Interviewer: The target is an archaeal Trm112p-like protein, or possibly one domain of it: MNKKMMNILACPIDKHFPLEIFESKMKDDVVVEGALYCTDCSRFYPIIEEIPIMLPDELRDKKQDIDFLNNNQEKLPEKIIKQASPWHL

The starting binder is an antibody Fv: VH: EVQLVESGGGLVQPGGSLRLSCAASGFTLKRHAIHWVRQAPGKGLEWVASINTLDGSTSYADSVKGRFTISADTSKNTAYLQMNSLRAEDTAVYYCARGIPVGLITLGFAYWGQGTLVTVSS VL: DIQMTQSPSSLSASVGDRVTITCRASQSIDNALAWYQQKPGKAPKLLIYSADFLQSGVPSRFSGSRSGTDFTLTISSLQPEDFATYYCQQSYSYPFTFGQGTKVEIK

Computed backbone of the complex, before any changes:
Amino acid sequence: MNKKMMNILACPIDKHFPLEIFESKMKDDVVVEGALYCTDCSRFYPIIEEIPIMLPDELRDKKQDIDFLNNNQEKLPEKIIKQASPWHL
Amino acid sequence: EVQLVESGGGLVQPGGSLRLSCAASGFTLKRHAIHWVRQAPGKGLEWVASINTLDGSTSYADSVKGRFTISADTSKNTAYLQMNSLRAEDTAVYYCARGIPVGLITLGFAYWGQGTLVTVSS
Amino acid sequence: DIQMTQSPSSLSASVGDRVTITCRASQSIDNALAWYQQKPGKAPKLLIYSADFLQSGVPSRFSGSRSGTDFTLTISSLQPEDFATYYCQQSYSYPFTFGQGTKVEIK
Repeated sequence: MNKKMMNILACPIDKHFPLEIFESKMKDDVVVEGALYCTDCSRFYPIIEEIPIMLPDELRDKKQDIDFLNNNQEKLPEKIIKQASPWHL
Repeated sequence: EVQLVESGGGLVQPGGSLRLSCAASGFTLKRHAIHWVRQAPGKGLEWVASINTLDGSTSYADSVKGRFTISADTSKNTAYLQMNSLRAEDTAVYYCARGIPVGLITLGFAYWGQGTLVTVSS
Repeated sequence: DIQMTQSPSSLSASVGDRVTITCRASQSIDNALAWYQQKPGKAPKLLIYSADFLQSGVPSRFSGSRSGTDFTLTISSLQPEDFATYYCQQSYSYPFTFGQGTKVEIK
């Protein structure tokens, strides 16, 4: 994900702007893996293969999201890993 | 590496049918929308249809509604365009494309196939 | 439907020239506009998305801007490989629509 996209991305649930970004893996200036976080509704949105997966809850894949959290629990903050919506570890 | 490869184009008579395929590699269709865009010889680009595999939603240009059907088979990582009741004005190169996904929103078509030619002629 | 009006339909320019191409939306589309380059016999190539975001691998001589419903693609110093046809496209709402194209030719 190009970090300049943070200037246009809002929470798909409550339209809060700006979102917070947390990087797990970078390649040069591109976020390859990480998470976006909404401070208003406490939702996280994974960044996987440079793509922010910004979906409403009913379209989220819980197994995929839990696997993502497990794989990133050492690099992402506790508010995402242990406390975020729609689910956490 | 992300790749899209179209196939299934050819010569067909008016009123005939043809099925185009868009084989994807380097990413999973399961997370993406696929778009068909056509270009008549010497003309500009025209959006034809889209499928979003996230919610199964489809959209069609008015010029093809009721005649064309877009679908996806995620087990084969392939999208399809079924074209029925073909007309001479459907003659074009047909491209499949993938957007830059941000949830259900497409920001632009970052990846395109090479195109497949459909000629509708008597 | 949202109509995209692109101008000019063609232009002739020399290497090193500054080139501008404009696109007007028939209604508000926010920043949901992309620019493509297409060479004969090839698929279109994404240059700019969200009005002014440069796609990865695209040279920095390309830039986009917005003023209301008016959008501009600028090539700051035209290179030999930039002779092509350019399209704008809105992705604000279905049906997605393209401008008619601008052919940039060598003078």

Where is the site?

Designer: It spans helix residues such as Met5, the strand residue Ile48, and a loop from Glu49 to Leu55. Antibody residues are marked heavy or light and numbered sequentially along each chain; unmarked residues are the target's. All structures and outcomes here are computed, not measured.

Interviewer: The first candidate is heavy T28R + heavy P101T, in CDR-H1 and CDR-H3. The start has no reliable pose, so the old contacts are unknown. Beneficial, detrimental or neutral?

Designer: Beneficial, by prediction, so this becomes the parent sequence, the best so far. Heavy Arg28 makes a backbone hydrogen bond to Glu49, while heavy Thr101 grazes Ile51 and Pro52. Neither swap can be credited alone.

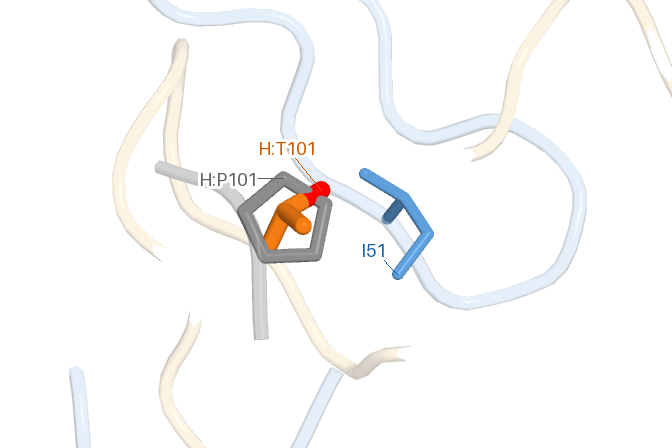
Heavy P101T near Ile51, with the old side chain gray, the new one orange and target residues blue. Only one of the repeated predictions is pictured each time, with dashes for its possible hydrogen bonds; only those that persist from model to model count as bonds in the text.

Interviewer: Heavy Y111R replaces a CDR-H3 tyrosine that hydrogen-bonds to Glu50. Is affinity enhanced?

Designer: No, predicted affinity is comparable, and the parent stays. The arginine finds no lasting contact. Heavy Val102 gains Leu9, while heavy Lys30 loses Gln64 and heavy Arg98 loses Glu49's backbone. The tyrosine's bond seems dispensable here.

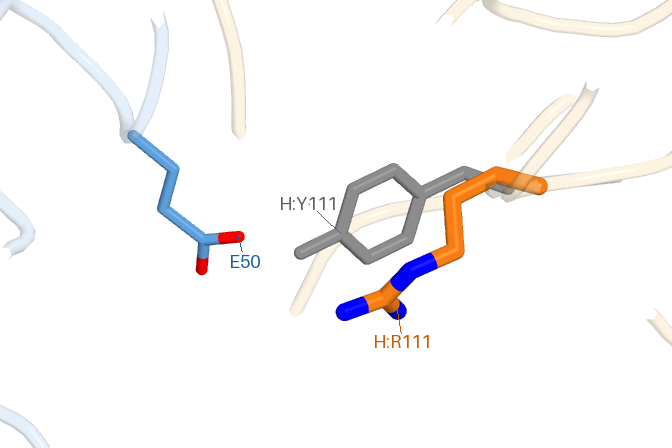
Heavy Y111R beside Glu50.

Interviewer: How does heavy F27D compare? That CDR-H1 phenylalanine rests against Glu49.

Designer: It probably underperforms the parent, and no dependable pose emerges. Aspartate removes the ring and may put like charges together.

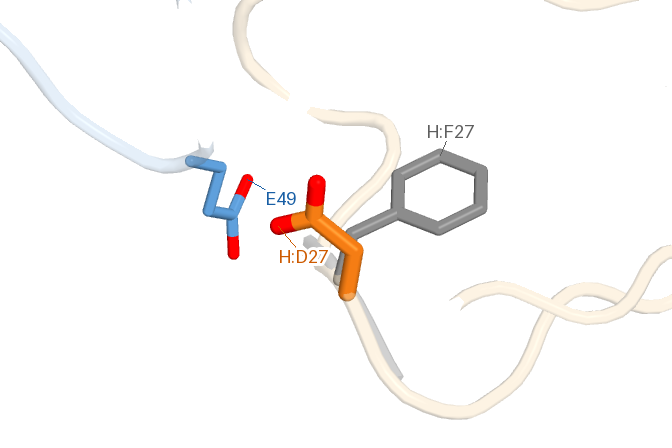
Heavy F27D near Glu49, with the variant laid onto the parent's pose.

Interviewer: Heavy Val102, in CDR-H3, leans on Met54. How would you label heavy V102Y?

Designer: Detrimental in the predictions, with the pose uncertain. Tyrosine may be too bulky for a spot that suits a small branched side chain.

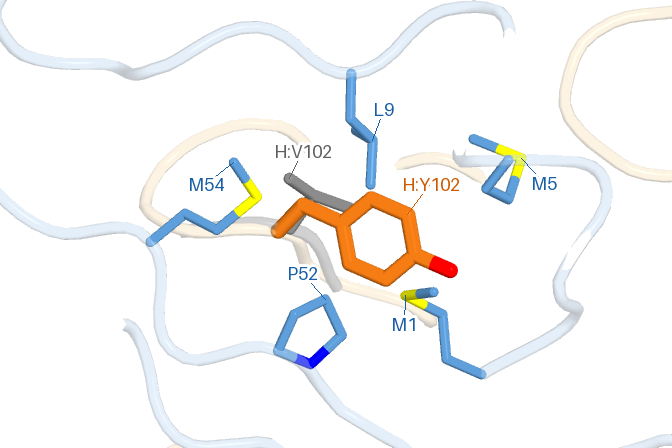
Heavy V102Y among Met1, Met5, Leu9, Pro52 and Met54.

Interviewer: Heavy L104K changes the CDR-H3 leucine lying against Leu55. Does affinity rise?

Designer: No, predicted affinity is greatly diminished, and there is no trustworthy pose. Setting a charge against a hydrophobic surface is presumably costly.

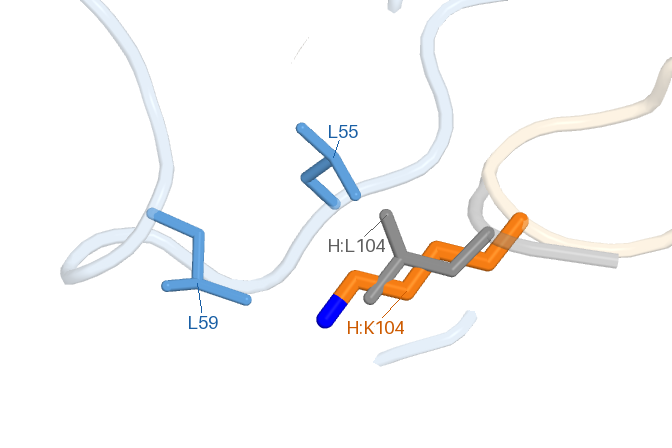
Heavy L104K near Leu55 and Leu59.

Interviewer: Heavy Arg31, in CDR-H1, packs against Ile48. How does heavy R31L fare?

Designer: It probably outperforms the parent by a wide margin, and is carried forward. Leucine keeps the Ile48 contact, likely matching that greasy side chain better without a charge. Heavy Arg28 gains a salt bridge to Glu49, and heavy Val102 reaches Leu9. That apparently outweighs heavy Phe27 and heavy Arg98 losing their hold on Glu49, and heavy Lys30 leaving Gln64.

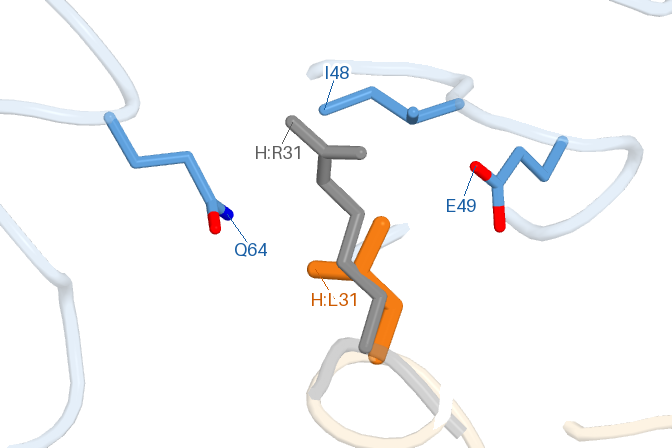
Heavy R31L with Ile48, Glu49 and Gln64.

Interviewer: What label fits heavy L104M, again at the leucine touching Leu55?

Designer: Detrimental, as modelled. Methionine still meets Leu55, and heavy Val102 adds Met5, so the contacts don't explain the drop. Perhaps the more flexible chain fits less snugly.

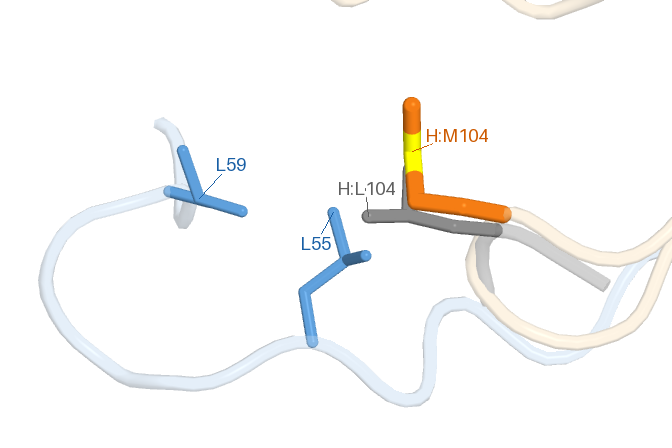
Heavy L104M near Leu55 and Leu59.

Interviewer: Light F53I replaces a CDR-L2 ring that sits on Lys4 and Met5. Is affinity enhanced?

Designer: Yes, predicted affinity is enhanced, giving a new parent. Isoleucine keeps both contacts and adds Asn2. Light Tyr49 trades a hydrogen bond to Asn2 for packing on Met5, and heavy Arg98 forms a salt bridge with Glu50. The smaller side chain may let both chains settle closer.

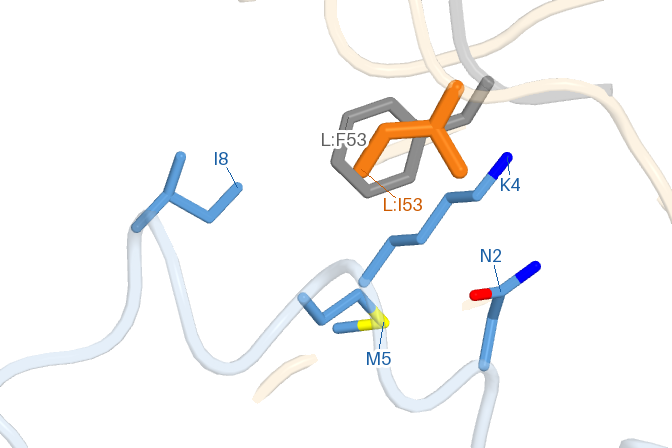
Light F53I with Asn2, Lys4, Met5 and Ile8.

Interviewer: Heavy Gly103, in CDR-H3, shares a backbone-to-backbone hydrogen bond with Pro52. Evaluate heavy G103S.

Designer: It probably falls far short of the parent. Serine bonds to the backbone of Met54 instead. Even a small side chain may disturb the close approach that glycine allows.

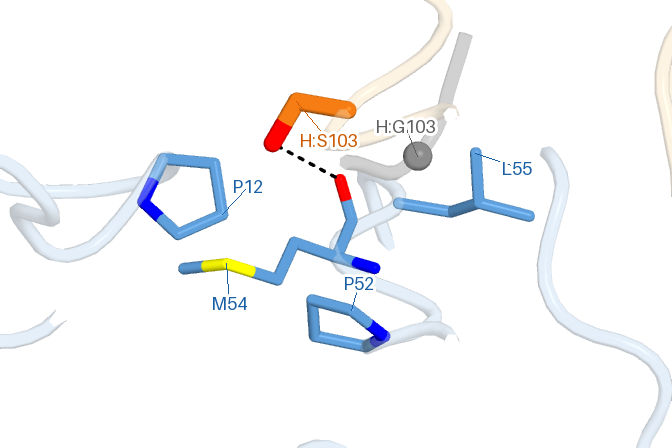
Heavy G103S with Pro12, Pro52, Met54 and Leu55.

Interviewer: Heavy Leu54, in CDR-H2, only brushes Leu55. Is heavy L54F beneficial, detrimental or neutral?

Designer: The prediction is detrimental. The ring does press on Leu55, but heavy Gly103 loses its bond to Pro52. Added bulk at the edge may displace the central loop.

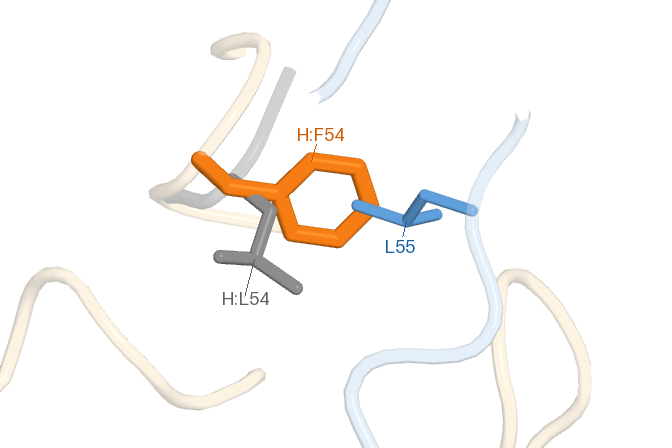
Heavy L54F beside Leu55.

Interviewer: Light Y49N alters a framework tyrosine resting on Met5. Does it improve affinity?

Designer: No, computed affinity is sharply diminished. Asparagine holds no stable contact, and the salt bridge from heavy Arg98 to Glu50 disappears. The ring likely covers Met5 in a way a short polar group cannot.

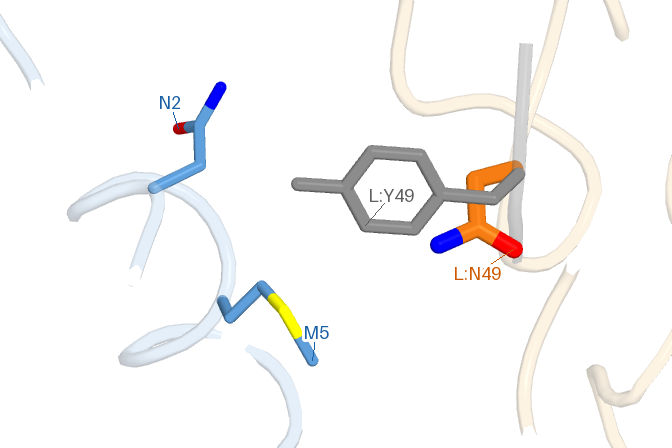
Light Y49N near Asn2 and Met5.

Interviewer: How does heavy L104F, in place of the leucine on Leu55, compare with the parent?

Designer: It probably does much worse. Phenylalanine reaches both Leu55 and Leu59, but heavy Leu31 loses Ile48 and heavy Gly103 loses its Pro52 bond. Given lysine and methionine too, this position seems to need leucine's shape as well as its hydrophobicity.

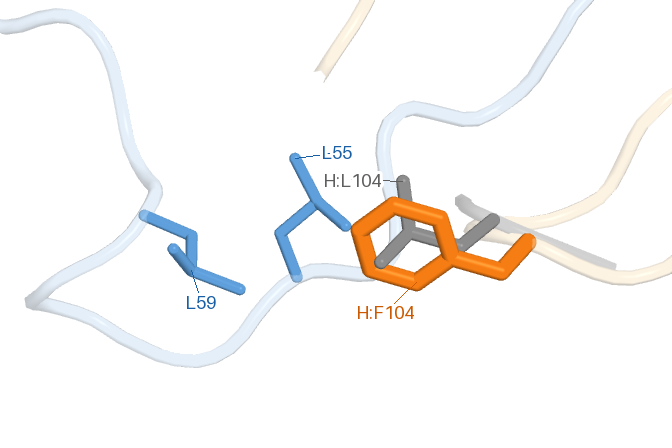
Heavy L104F near Leu55 and Leu59.

Interviewer: Heavy G103M replaces the glycine bonded to Pro52. Which label applies?

Designer: Strongly detrimental, by prediction. Methionine touches Pro12 and Met54, but the backbone bond goes. So does the packing of heavy Arg28 on Glu49, heavy Val102 on Met54 and light Tyr49 on Met5. As with serine, there appears to be no room for a side chain.

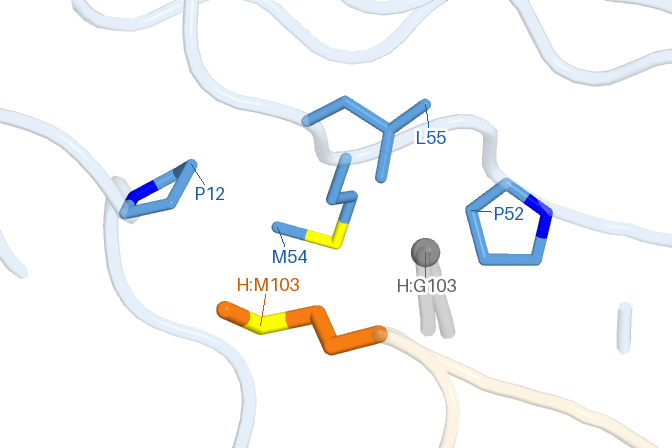
Heavy G103M with Pro12, Pro52, Met54 and Leu55.

Interviewer: Take heavy L104M + light S56L. The leucine contacts Leu55, and the CDR-L2 serine skims Asp29 and Val30. Is affinity enhanced?

Designer: No, it is predicted to fall steeply. Heavy Met104 keeps Leu55, light Leu56 meets Asn2 and Val30, and light Ile53 adds Ile8. However, heavy Val102 and heavy Gly103 lose Pro52, and heavy Leu107 loses Met5, suggesting that CDR-H3 shifts. The methionine alone set back an earlier parent, but the light swap's share is unknown.

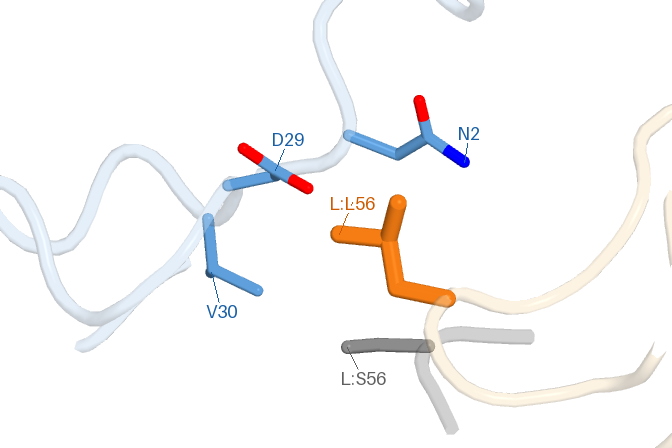
Light S56L with Asn2, Asp29 and Val30.

Interviewer: Heavy Thr101 makes only glancing contact with Ile51 and Pro52. How does heavy T101D do?

Designer: It probably underperforms the parent. Aspartate lies against Ile51, and heavy Arg98 loses its bridge to Glu50. A negative charge likely suits neither the isoleucine nor the nearby glutamates.

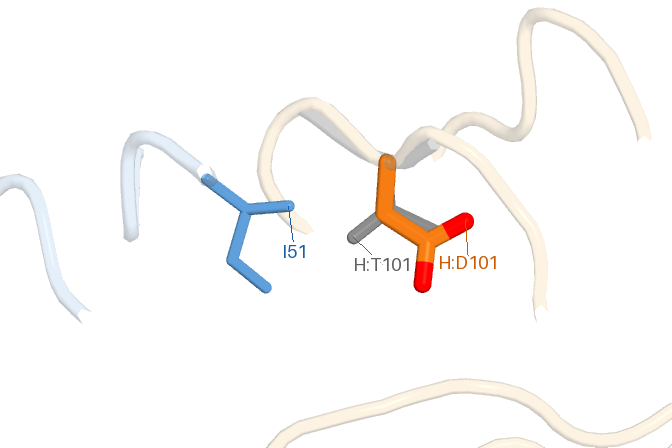
Heavy T101D beside Ile51.

Interviewer: In heavy Y111L + light Y49I, the heavy tyrosine bonds to Glu50 and the light one covers Met5. What is the label?

Designer: Severely detrimental, as computed. Heavy Leu111 has no persistent contact, though light Ile49 keeps Met5 and heavy Leu31 adds Glu49. Heavy Arg98 loses Glu50, heavy Val102 loses Pro52, and heavy Leu107 loses Met5. The rings may brace CDR-H3, but I cannot apportion the blame.

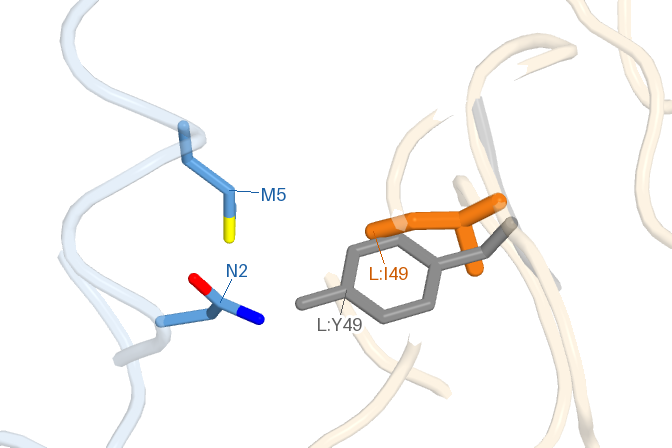
Light Y49I near Asn2 and Met5.

Interviewer: Heavy Phe27 now scarcely reaches Glu49. Does heavy F27Y enhance affinity?

Designer: No, expected affinity is much diminished. Tyrosine also just grazes Glu49. Heavy Lys30 gains a salt bridge to Asp61 and heavy Leu31 meets Glu49, while heavy Arg98 loses Glu50. The contacts hardly explain so large a drop. Since aspartate also hurts, this position may need a nonpolar ring to support its loop.

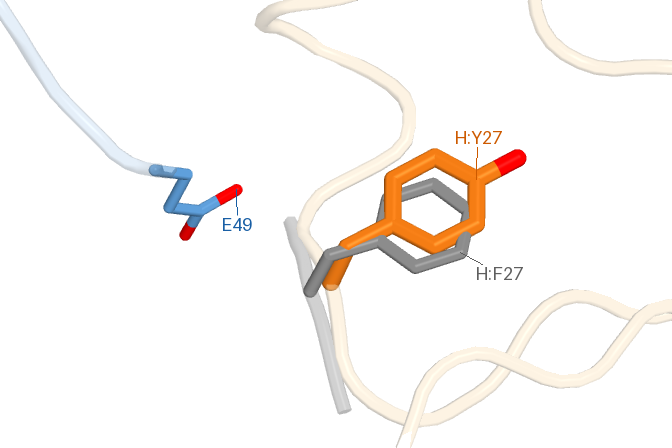
Heavy F27Y beside Glu49.

Interviewer: Which design comes out best overall?

Designer: The one carrying heavy T28R + heavy R31L + heavy P101T + light F53I. It is predicted to bind far better than the start, with a confidently modelled interface: VH: EVQLVESGGGLVQPGGSLRLSCAASGFRLKLHAIHWVRQAPGKGLEWVASINTLDGSTSYADSVKGRFTISADTSKNTAYLQMNSLRAEDTAVYYCARGITVGLITLGFAYWGQGTLVTVSS VL: DIQMTQSPSSLSASVGDRVTITCRASQSIDNALAWYQQKPGKAPKLLIYSADILQSGVPSRFSGSRSGTDFTLTISSLQPEDFATYYCQQSYSYPFTFGQGTKVEIK

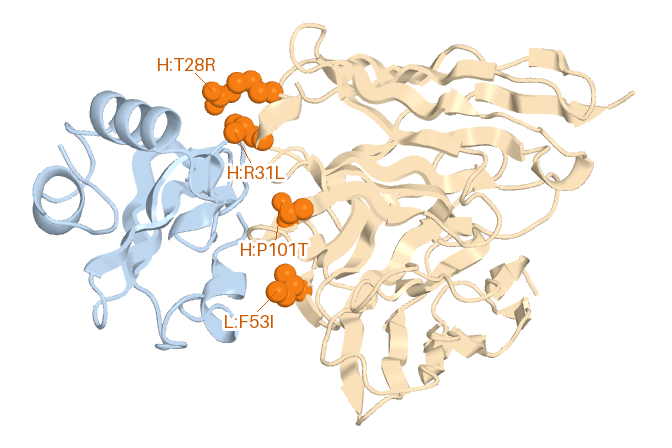
The whole final complex, with the target pale blue, the binder pale orange and side chains that differ from the start as orange spheres.

Interviewer: What does this target want from a binder?

Designer: The predictions favor a closely fitted, hydrophobic CDR-H3. Small heavy Val102 sits on Leu9, Pro52 and Met54, heavy Gly103 bonds to the backbone of Pro52, and heavy Leu104 meets Leu55. Around that core, they favor aliphatic heavy Leu31 on Ile48, with Met5 covered by heavy Leu107, branched light Ile53 and aromatic light Tyr49.

The acidic residues take positive or polar partners: heavy Arg28 and heavy His32 for Glu49, and heavy Arg98 and heavy Tyr111 for Glu50, although that tyrosine's bond seems less essential.

The predictions disfavor any side chain at heavy 103, aromatic bulk at heavy 54, 102 or 104, polar groups at heavy 27, and charge at heavy 101 or 104. Extra contacts tend not to pay when they cost the Pro52 backbone bond or the Glu50 salt bridge.